The target is a DUF551 domain-containing protein from Betaproteobacteria.

Target sequence: MHLNPLQRLLRWISVEESLPDSDLTVMTFSPVGSDDPVWLGYWDGEFWYSAEGFRIFVTHWMEFPEPPTEASHGA

Starting antibody Fv, with the heavy chain (HC) and light chain (LC) each numbered sequentially: VH: EVQLQQPGPVLVKPGPSVKISCKASGFTFTDYHMHWVKQSHGKSLEWIGLVIPASGKTYYNQQFKGKATLTVDTSSSTAYMDLNSLTSEDSAVYYCTRPGYLRRGMDVWGTGTTVTVSS VL: QIVLTQSPALMAASPGEKVTITCSVSSSSIFGLLHWYQQKSETSPKPWIYGTSNLASGVPVRFSGSGSGTSYSLTISSMEAEDAATYYCQQHFNHTSTFGGGTKLEIK

The two are predicted to dock like this:
């Protein structure tokens, strides 16, 4: 198994550090005003929205990890 | 009180366009997507598309691209749908609707506007 | 594109009967974001059940919702005449939405 560079990003990323690609669904951390502070959302290039389509205040985000890979078989 | 107000029935001729309004009240208009839904008589609900009021971005059901144009006027908290090149197939009830808070579906529906395209 | 298939398209029930309406989703519904609406003649659809199993405000407790993955249902424990309506399921996520074809429920 080979670890790719994206596996090194499995951490909460501050929105002040970087933003995800526009319209990419990511895990969002919204600590204020929600009973479910960890949910799904996206950056639309201007604002953050939940997957349902209401505006949320996001402090951190994380990409989904790649799916697990099957063990490699020898030749 | 959270409301989406739509005009009453309209009768239009084939060919030109019609513009249907959806006026929001009781909530922050720019905080929610606005969706549009078509219901032909005796048929199921068809999703037309959505507009994001804060940015004006739109997303359409492929079947309605070129038929419907969704816009907003944030100063009046009003969403609009323009239907062009009207035919009798466009006769339907049209709803605006917005999603609810986290995990909720479309929790507020407009009153519906019946469009009748006369032959 | 996600497809929602409701079954049956049409059914009737006598007062007091248990009713079950199903909604199959062509791929797994993420986090139970599967919703139900009740619509009576010439009125707007009304939110009925949201997030698989939560009753909307004012919905009688004889209604319940359940399901996971690709299979969801709406159940009425004991049919009443006022429950005659068309019921739609919906999945909405991000920038797309899909409705099921509806189930028309009649009172016998």
């Amino acid at each position: 198994m080979h670890l790719n560079p994206l596996q090194r990003l499995l951490r909460w990323i501050s929105v002040e550090e970087s933003l995800p690609d526009s319209d990419l669904t990511v895990m969002t951390f919204s600590p204020v005003g929600s009973d479910d502070p960890v949910w799904l959302g996206y950056w639309d290039g201007e604002f953050w929205y939940s997957a349902e389509g209401f505006r949320i205040f996001v402090t951190h985000w994380m990409e989904f990890p790649e799916p697990p890979t099957e063990a490699s078989h020898g030749a | 009180e959270v409301q989406l107000q739509q005009p009453g029935p309209v009768l239009v001729k084939p060919g030109p366009s019609v513009k249907i309004s959806c006026k929001a009240s009781g909530f922050t208009f720019t905080d929610y997507h606005m969706h549009w839904v078509k219901q032909s008589h005796g048929k199921s609900l068809e999703w037309i598309g959505l507009v994001i009021p804060a940015s004006g971005k739109t997303y359409y059901n492929q079947q309605f691209k070129g038929k419907a144009t969704l816009t907003v006027d944030t100063s009046s908290s009003t969403a609009y749908m323009d239907l062009n090149s009207l035919t009798s197939e466009d006769s339907a009830v049209y709803y605006c609707t917005r999603p609810g808070y986290l995990r909720r579906g479309m929790d507020v529906w407009g009153t519906g506007t019946t469009v009748t395209v006369s032959s | 594109q996600i497809v929602l298939t409701q079954s049956p398209a049409l059914m009737a029930a006598s007062p007091g009967e248990k009713v079950t309406i199903t909604c199959s989703v062509s791929s797994s519904s993420i986090f139970g974001l599967l919703h139900w609406y009740q619509q009576k003649s010439e009125t707007s659809p009304k939110p009925w059940i949201y997030g698989t199993s939560n009753l909307a405000s004012g919905v009688p407790v004889r209604f319940s919702g359940s399901g996971s993955g690709t299979s969801y249902s709406l159940t009425i424990s004991s049919m009443e005449a006022e429950d005659a309506a068309t019921y739609y399921c919906q999945q909405h996520f991000n920038h797309t939405s899909t409705f099921g074809g509806g189930t028309k429920l009649e009172i016998k």

All structures and outcomes here were predicted by computer, and none has been tested at the bench.

The first design, HC T30I in CDR-H1, was predicted to leave binding about the same. Threonine and isoleucine both only grazed target Y49 and R55, so the mutation was not kept.

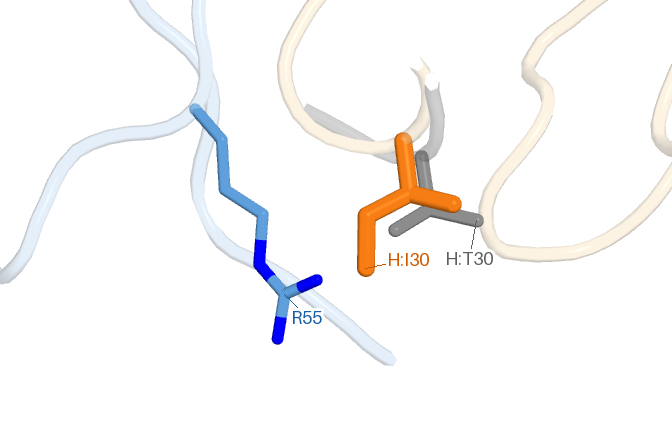
HC T30I near target R55, with the old side chain in gray, the new one in orange and the target in blue. In every panel, a dashed line is a polar contact in that particular model; the description keeps to bonds found in a majority of the models.

LC F31V in CDR-L1 was predicted to weaken binding. The phenylalanine had rested against target L40, and the valine design could not be placed reliably. A short side chain may not reach that hydrophobic spot.

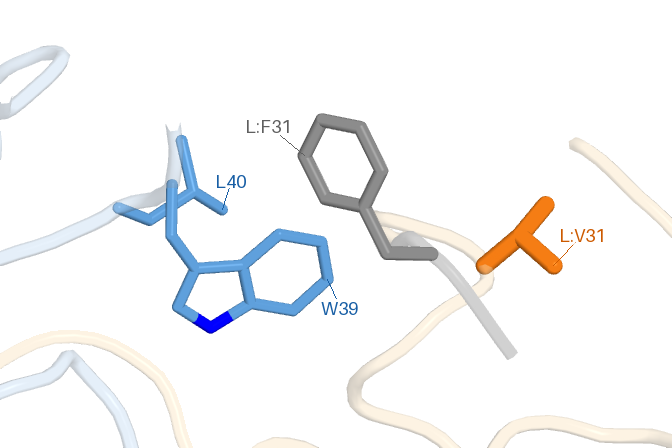
LC F31V with target W39 and L40.

LC N94D in CDR-L3 made little predicted difference and was set aside. Aspartate preserved the hydrogen bond to target T25 and the backbone bond to A51 but lost the packing against Y42. Salt bridges from HC D31 to target R55 and from HC K57 to target D23 may have compensated.

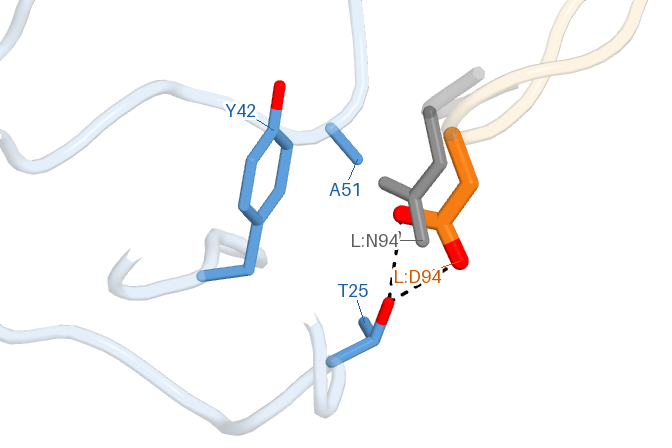
LC N94D with target T25, Y42 and A51.

Next door, LC H95Y was predicted to be harmful. Histidine had touched target D23 and Y42 and hydrogen bonded to the latter. Tyrosine may be too long for that space, though the modelled complex was too uncertain to tell.

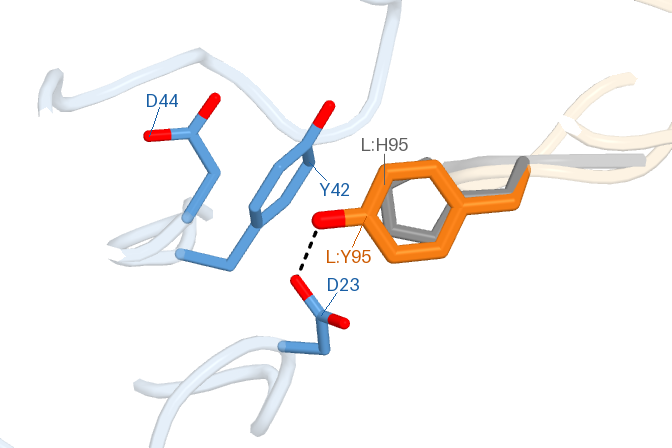
LC H95Y with target D23, Y42 and D44.

Combining HC I52W and R104F with LC F31L and L33M was predicted to weaken binding. HC I52 in CDR-H2 had packed against target Y49, and LC F31 against target L40, while the other two barely reached the target. No dependable binding mode emerged, and no single mutation can be blamed.

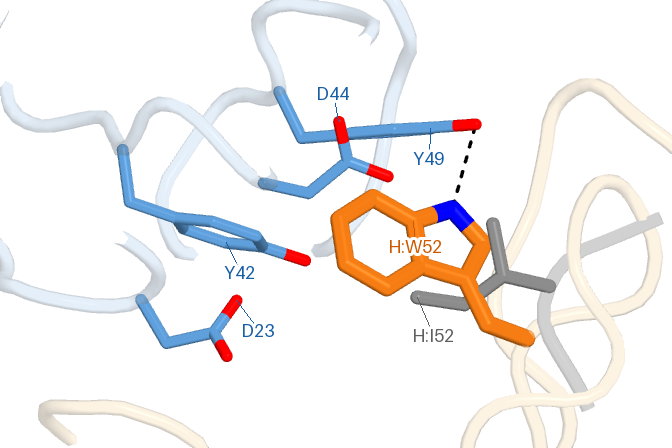
HC I52W with target D23, Y42, D44 and Y49.

HC Y101L in CDR-H3 was predicted to strengthen binding, and this design became the parent sequence. Both side chains lay against target F54, so the contacts do not explain the gain, but that packing evidently did not require an aromatic ring.

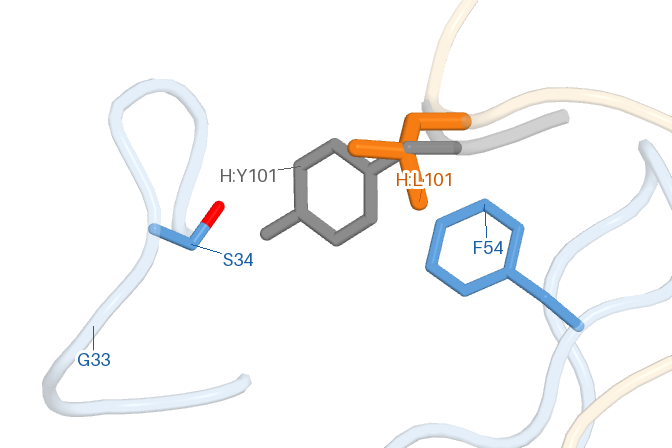
HC Y101L with target G33, S34 and F54.

For HC Y32R in CDR-H1, the prediction was weaker binding. Arginine still met target F54, but a flexible, charged side chain may suit that ring less well than tyrosine did.

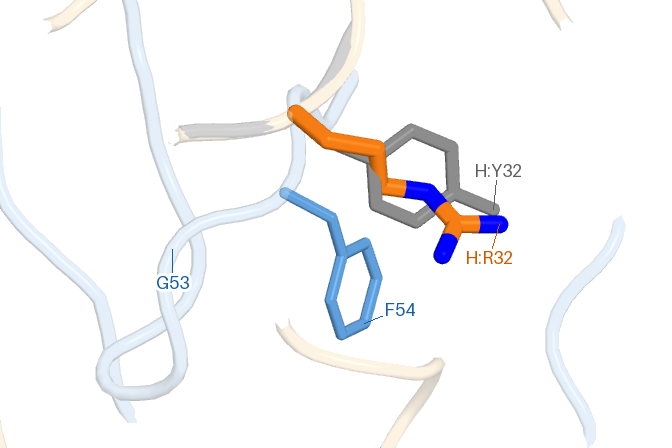
HC Y32R with target G53 and F54.

LC N94K was predicted to strengthen binding greatly and joined the parent sequence. Lysine retained asparagine's contacts with target T25, Y42 and A51 and added a hydrogen bond to the backbone of D23, while LC H95 stopped touching that residue. Since aspartate had been tolerated here, lysine's ability to reach that backbone with its amine seems a better explanation than charge alone.

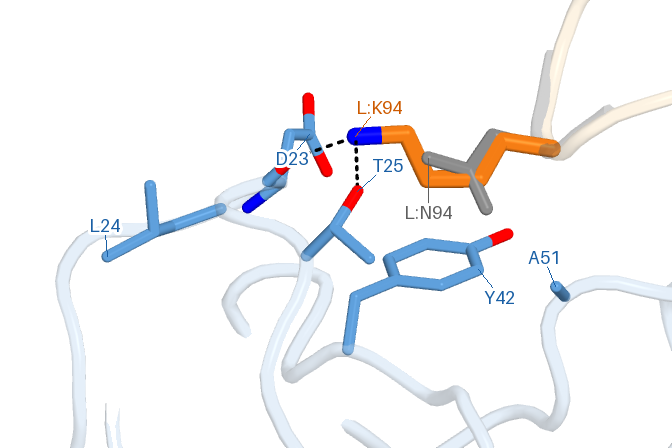
LC N94K with target D23, L24, T25, Y42 and A51.

HC H33F and L101F, together with LC H92F and the reversion K94N, were predicted to be very harmful. Hydrogen bonds disappeared between HC 33 and target Y42, LC 92 and the target E52 backbone, and LC 94 and the target D23 backbone. HC L102 also came away from target D36 and W39. Losing the lysine probably contributed, though the other mutations may have too.

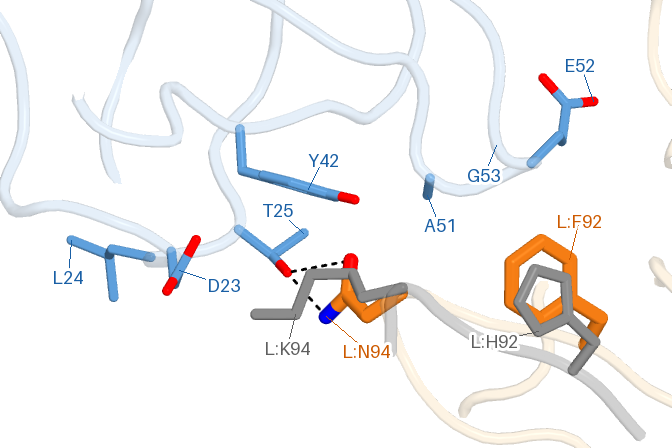
LC K94N and H92F with target D23, L24, T25, Y42, A51, E52 and G53.

HC R103H in CDR-H3 was predicted to weaken binding. Histidine still packed against target W39 and kept the backbone bond to E52, but the salt bridge to D36 was gone, a likely cause of the drop. Neighboring HC L102 also lost touch with target D36 and W39.

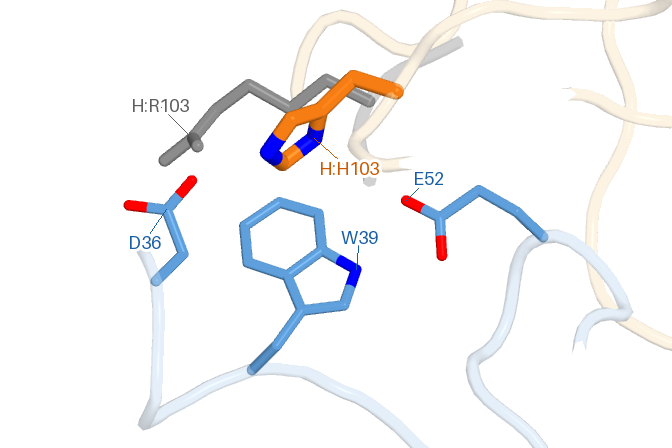
HC R103H with target D36, W39 and E52.

A design carrying HC D31I and R103I with LC F93I and H95L had much weaker predicted binding. The original residues had contacted target R55, D36, A51 and Y42 respectively, among others, and the model could no longer settle on a pose. Replacing so many polar groups with aliphatic ones may have been costly, but their effects cannot be separated.

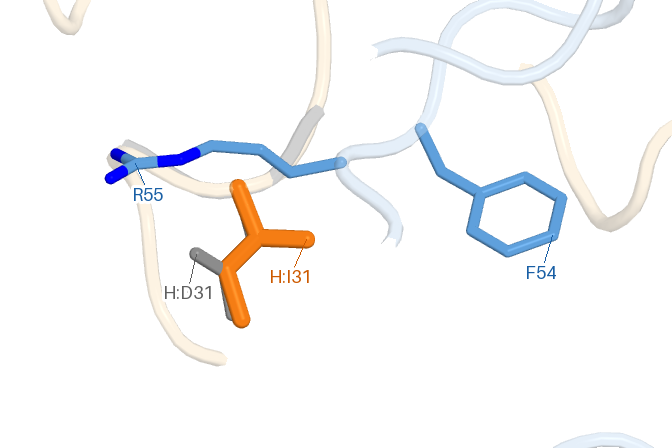
HC D31I with target F54 and R55, with the variant laid onto the earlier design's pose.

HC Y32W, Y59K and L102I plus LC L33A were predicted to be harmful as a group. HC W32 stayed against target F54, HC K59 gained a salt bridge to target D23, and HC I102 added packing against target E52. LC A33 lost only faint contacts, so the interface offers no clear reason for the decline.

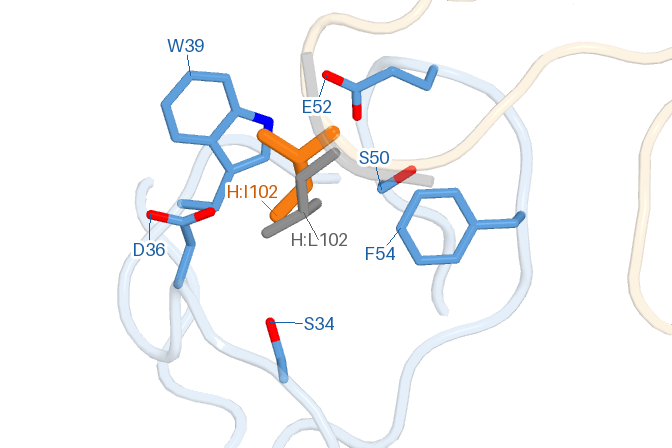
HC L102I with target S34, D36, W39, S50, E52 and F54.

On its own, HC H33F in CDR-H1 was predicted to be harmless, though it was not adopted. Phenylalanine gave up the hydrogen bond to target Y42 but kept the packing against Y49 and G53 and the backbone bond to G53. New contacts elsewhere, including a salt bridge from HC K57 to target D44, may have offset the loss.

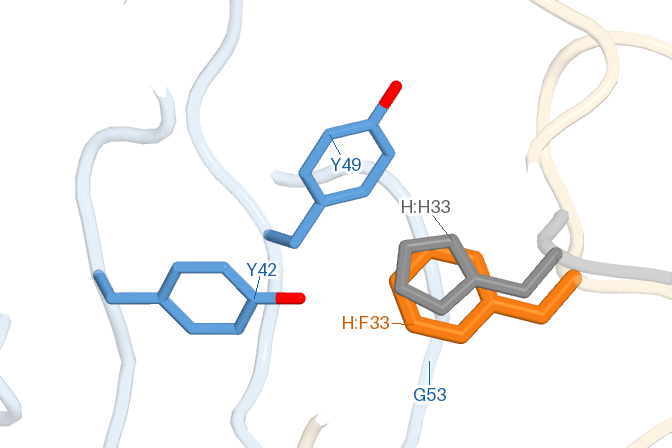
HC H33F with target Y42, Y49 and G53.

With HC T30S, Y32D and Y59F and LC F93E, predicted binding fell sharply, and the docking became unreliable. HC Y32 had packed against target F54, and LC F93 against target T25 and A51, whereas the other two were peripheral. Swapping those rings for carboxylates against an already acidic target is a plausible, untested cause.

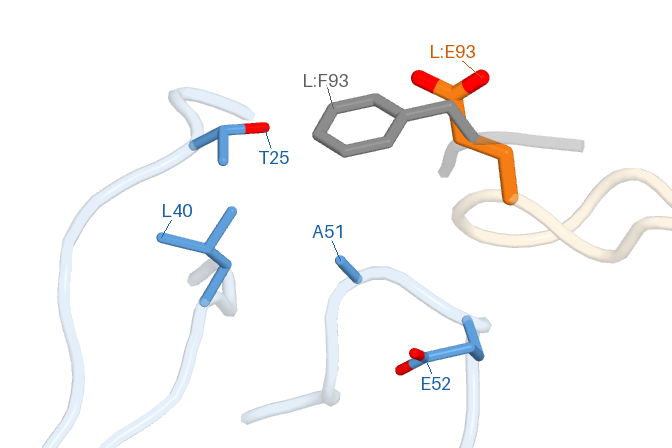
LC F93E with target T25, L40, A51 and E52.

HC R103L was predicted to weaken binding severely. Leucine preserved the packing against target W39 and the backbone bond to E52, but it had no polar group to offer D36. That suggests hydrophobic contact alone is not enough here.

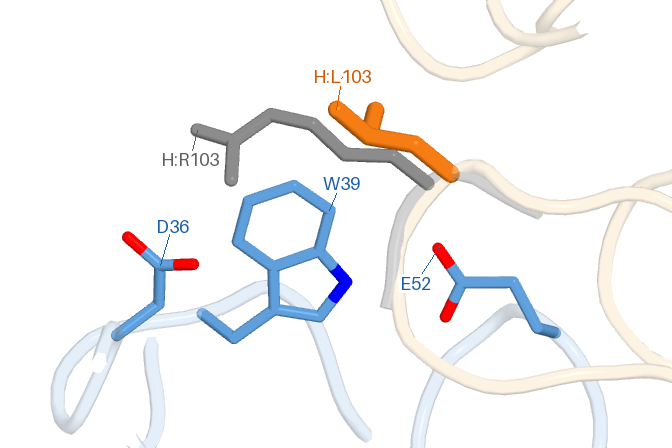
HC R103L with target D36, W39 and E52.

Together, HC H33F, L101W, L102Q and R103H were predicted to be helpful, and all four entered the parent sequence. HC F33 behaved as it had alone. In CDR-H3, W101 stayed against target F54 and hydrogen bonded to the backbone of target G33, while Q102 traded packing against target W39 for hydrogen bonds to the backbone of target D35 and D36. HC H103 now hydrogen bonded to the side chains of target D36 and E52, which it had not done as a single mutation. The loop's residues may therefore work as a set, and none can take the credit alone.

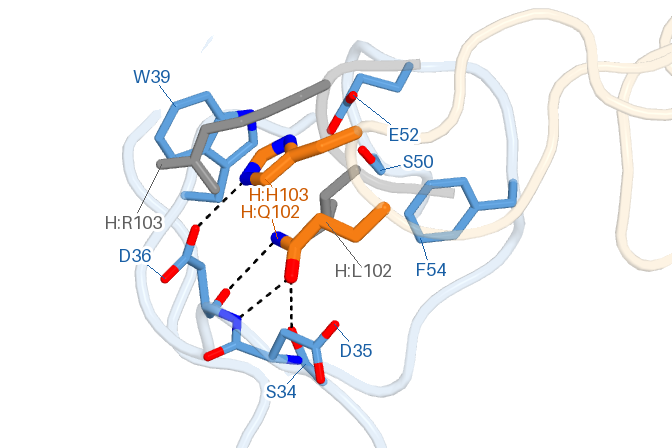
HC L102Q and R103H with target S34, D35, D36, W39, S50, E52 and F54.

HC W101R left predicted binding essentially unchanged and was not kept. Arginine lost the contacts with target G33 but still lay against F54 and hydrogen bonded to the backbone of R55, apparently an even trade.

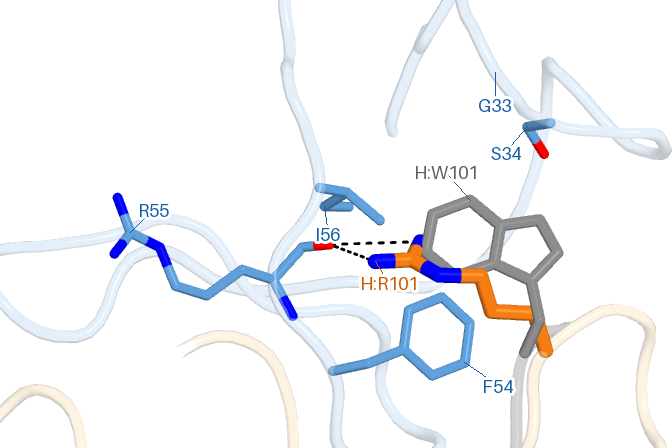
HC W101R with target G33, S34, F54, R55 and I56.

HC Q102W was also predicted to be neutral, so glutamine stayed. Tryptophan hydrogen bonded to target S34 and packed more widely, reaching W39, S50 and I56. However, the bonds to the target D35 and D36 backbone were lost, and HC W101 no longer packed against target G33, which may have cancelled any benefit.

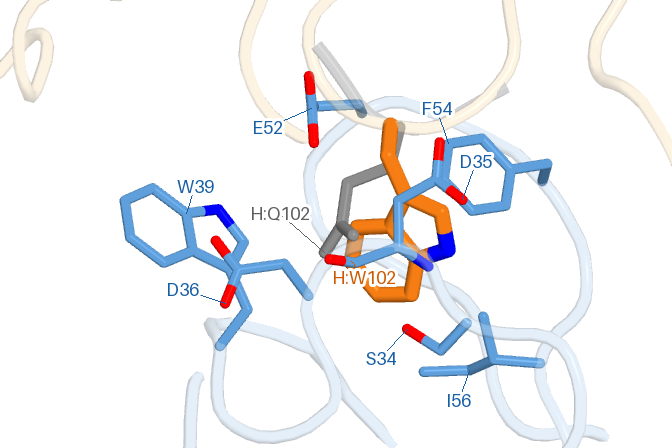
HC Q102W with target S34, D35, D36, W39, E52, F54 and I56.

The best design overall differed from the start by HC H33F, Y101W, L102Q and R103H and LC N94K. It had a confidently modelled interface and was predicted to bind far more strongly.

Its sequence: VH: EVQLQQPGPVLVKPGPSVKISCKASGFTFTDYFMHWVKQSHGKSLEWIGLVIPASGKTYYNQQFKGKATLTVDTSSSTAYMDLNSLTSEDSAVYYCTRPGWQHRGMDVWGTGTTVTVSS VL: QIVLTQSPALMAASPGEKVTITCSVSSSSIFGLLHWYQQKSETSPKPWIYGTSNLASGVPVRFSGSGSGTSYSLTISSMEAEDAATYYCQQHFKHTSTFGGGTKLEIK

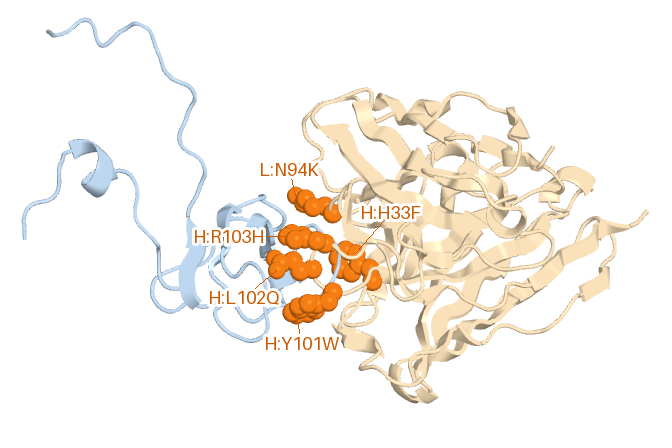
The final complex, with the target in pale blue, the binder in pale orange and the side chains that differ from the start as orange spheres.

For this target, the predictions favor hydrogen bond donors facing its acidic loops. The clearest case is lysine at LC 94, reaching target T25 and the D23 backbone. HC 103 does best with a polar link to target D36, supplied by arginine or, in the remodelled loop with HC W101 and Q102, by histidine. Histidine is also preferred to tyrosine at LC 95, beside target Y42.

Around those polar contacts, the predictions favor keeping tyrosine at HC 32 against target F54 and phenylalanine at LC 31 against target L40. HC 33 accepts histidine or phenylalanine against target Y49 and G53. LC H92 and F93 contact target E52 and A51 respectively, but they were only changed in combinations, so their importance is less certain. HC 101 and 102 allow more variety, with tryptophan or arginine at the former and glutamine or tryptophan at the latter performing alike.

The predictions argue against an aliphatic residue at HC 103, a small one at LC 31, arginine at HC 32, and added bulk that merely replaces existing hydrogen bonds.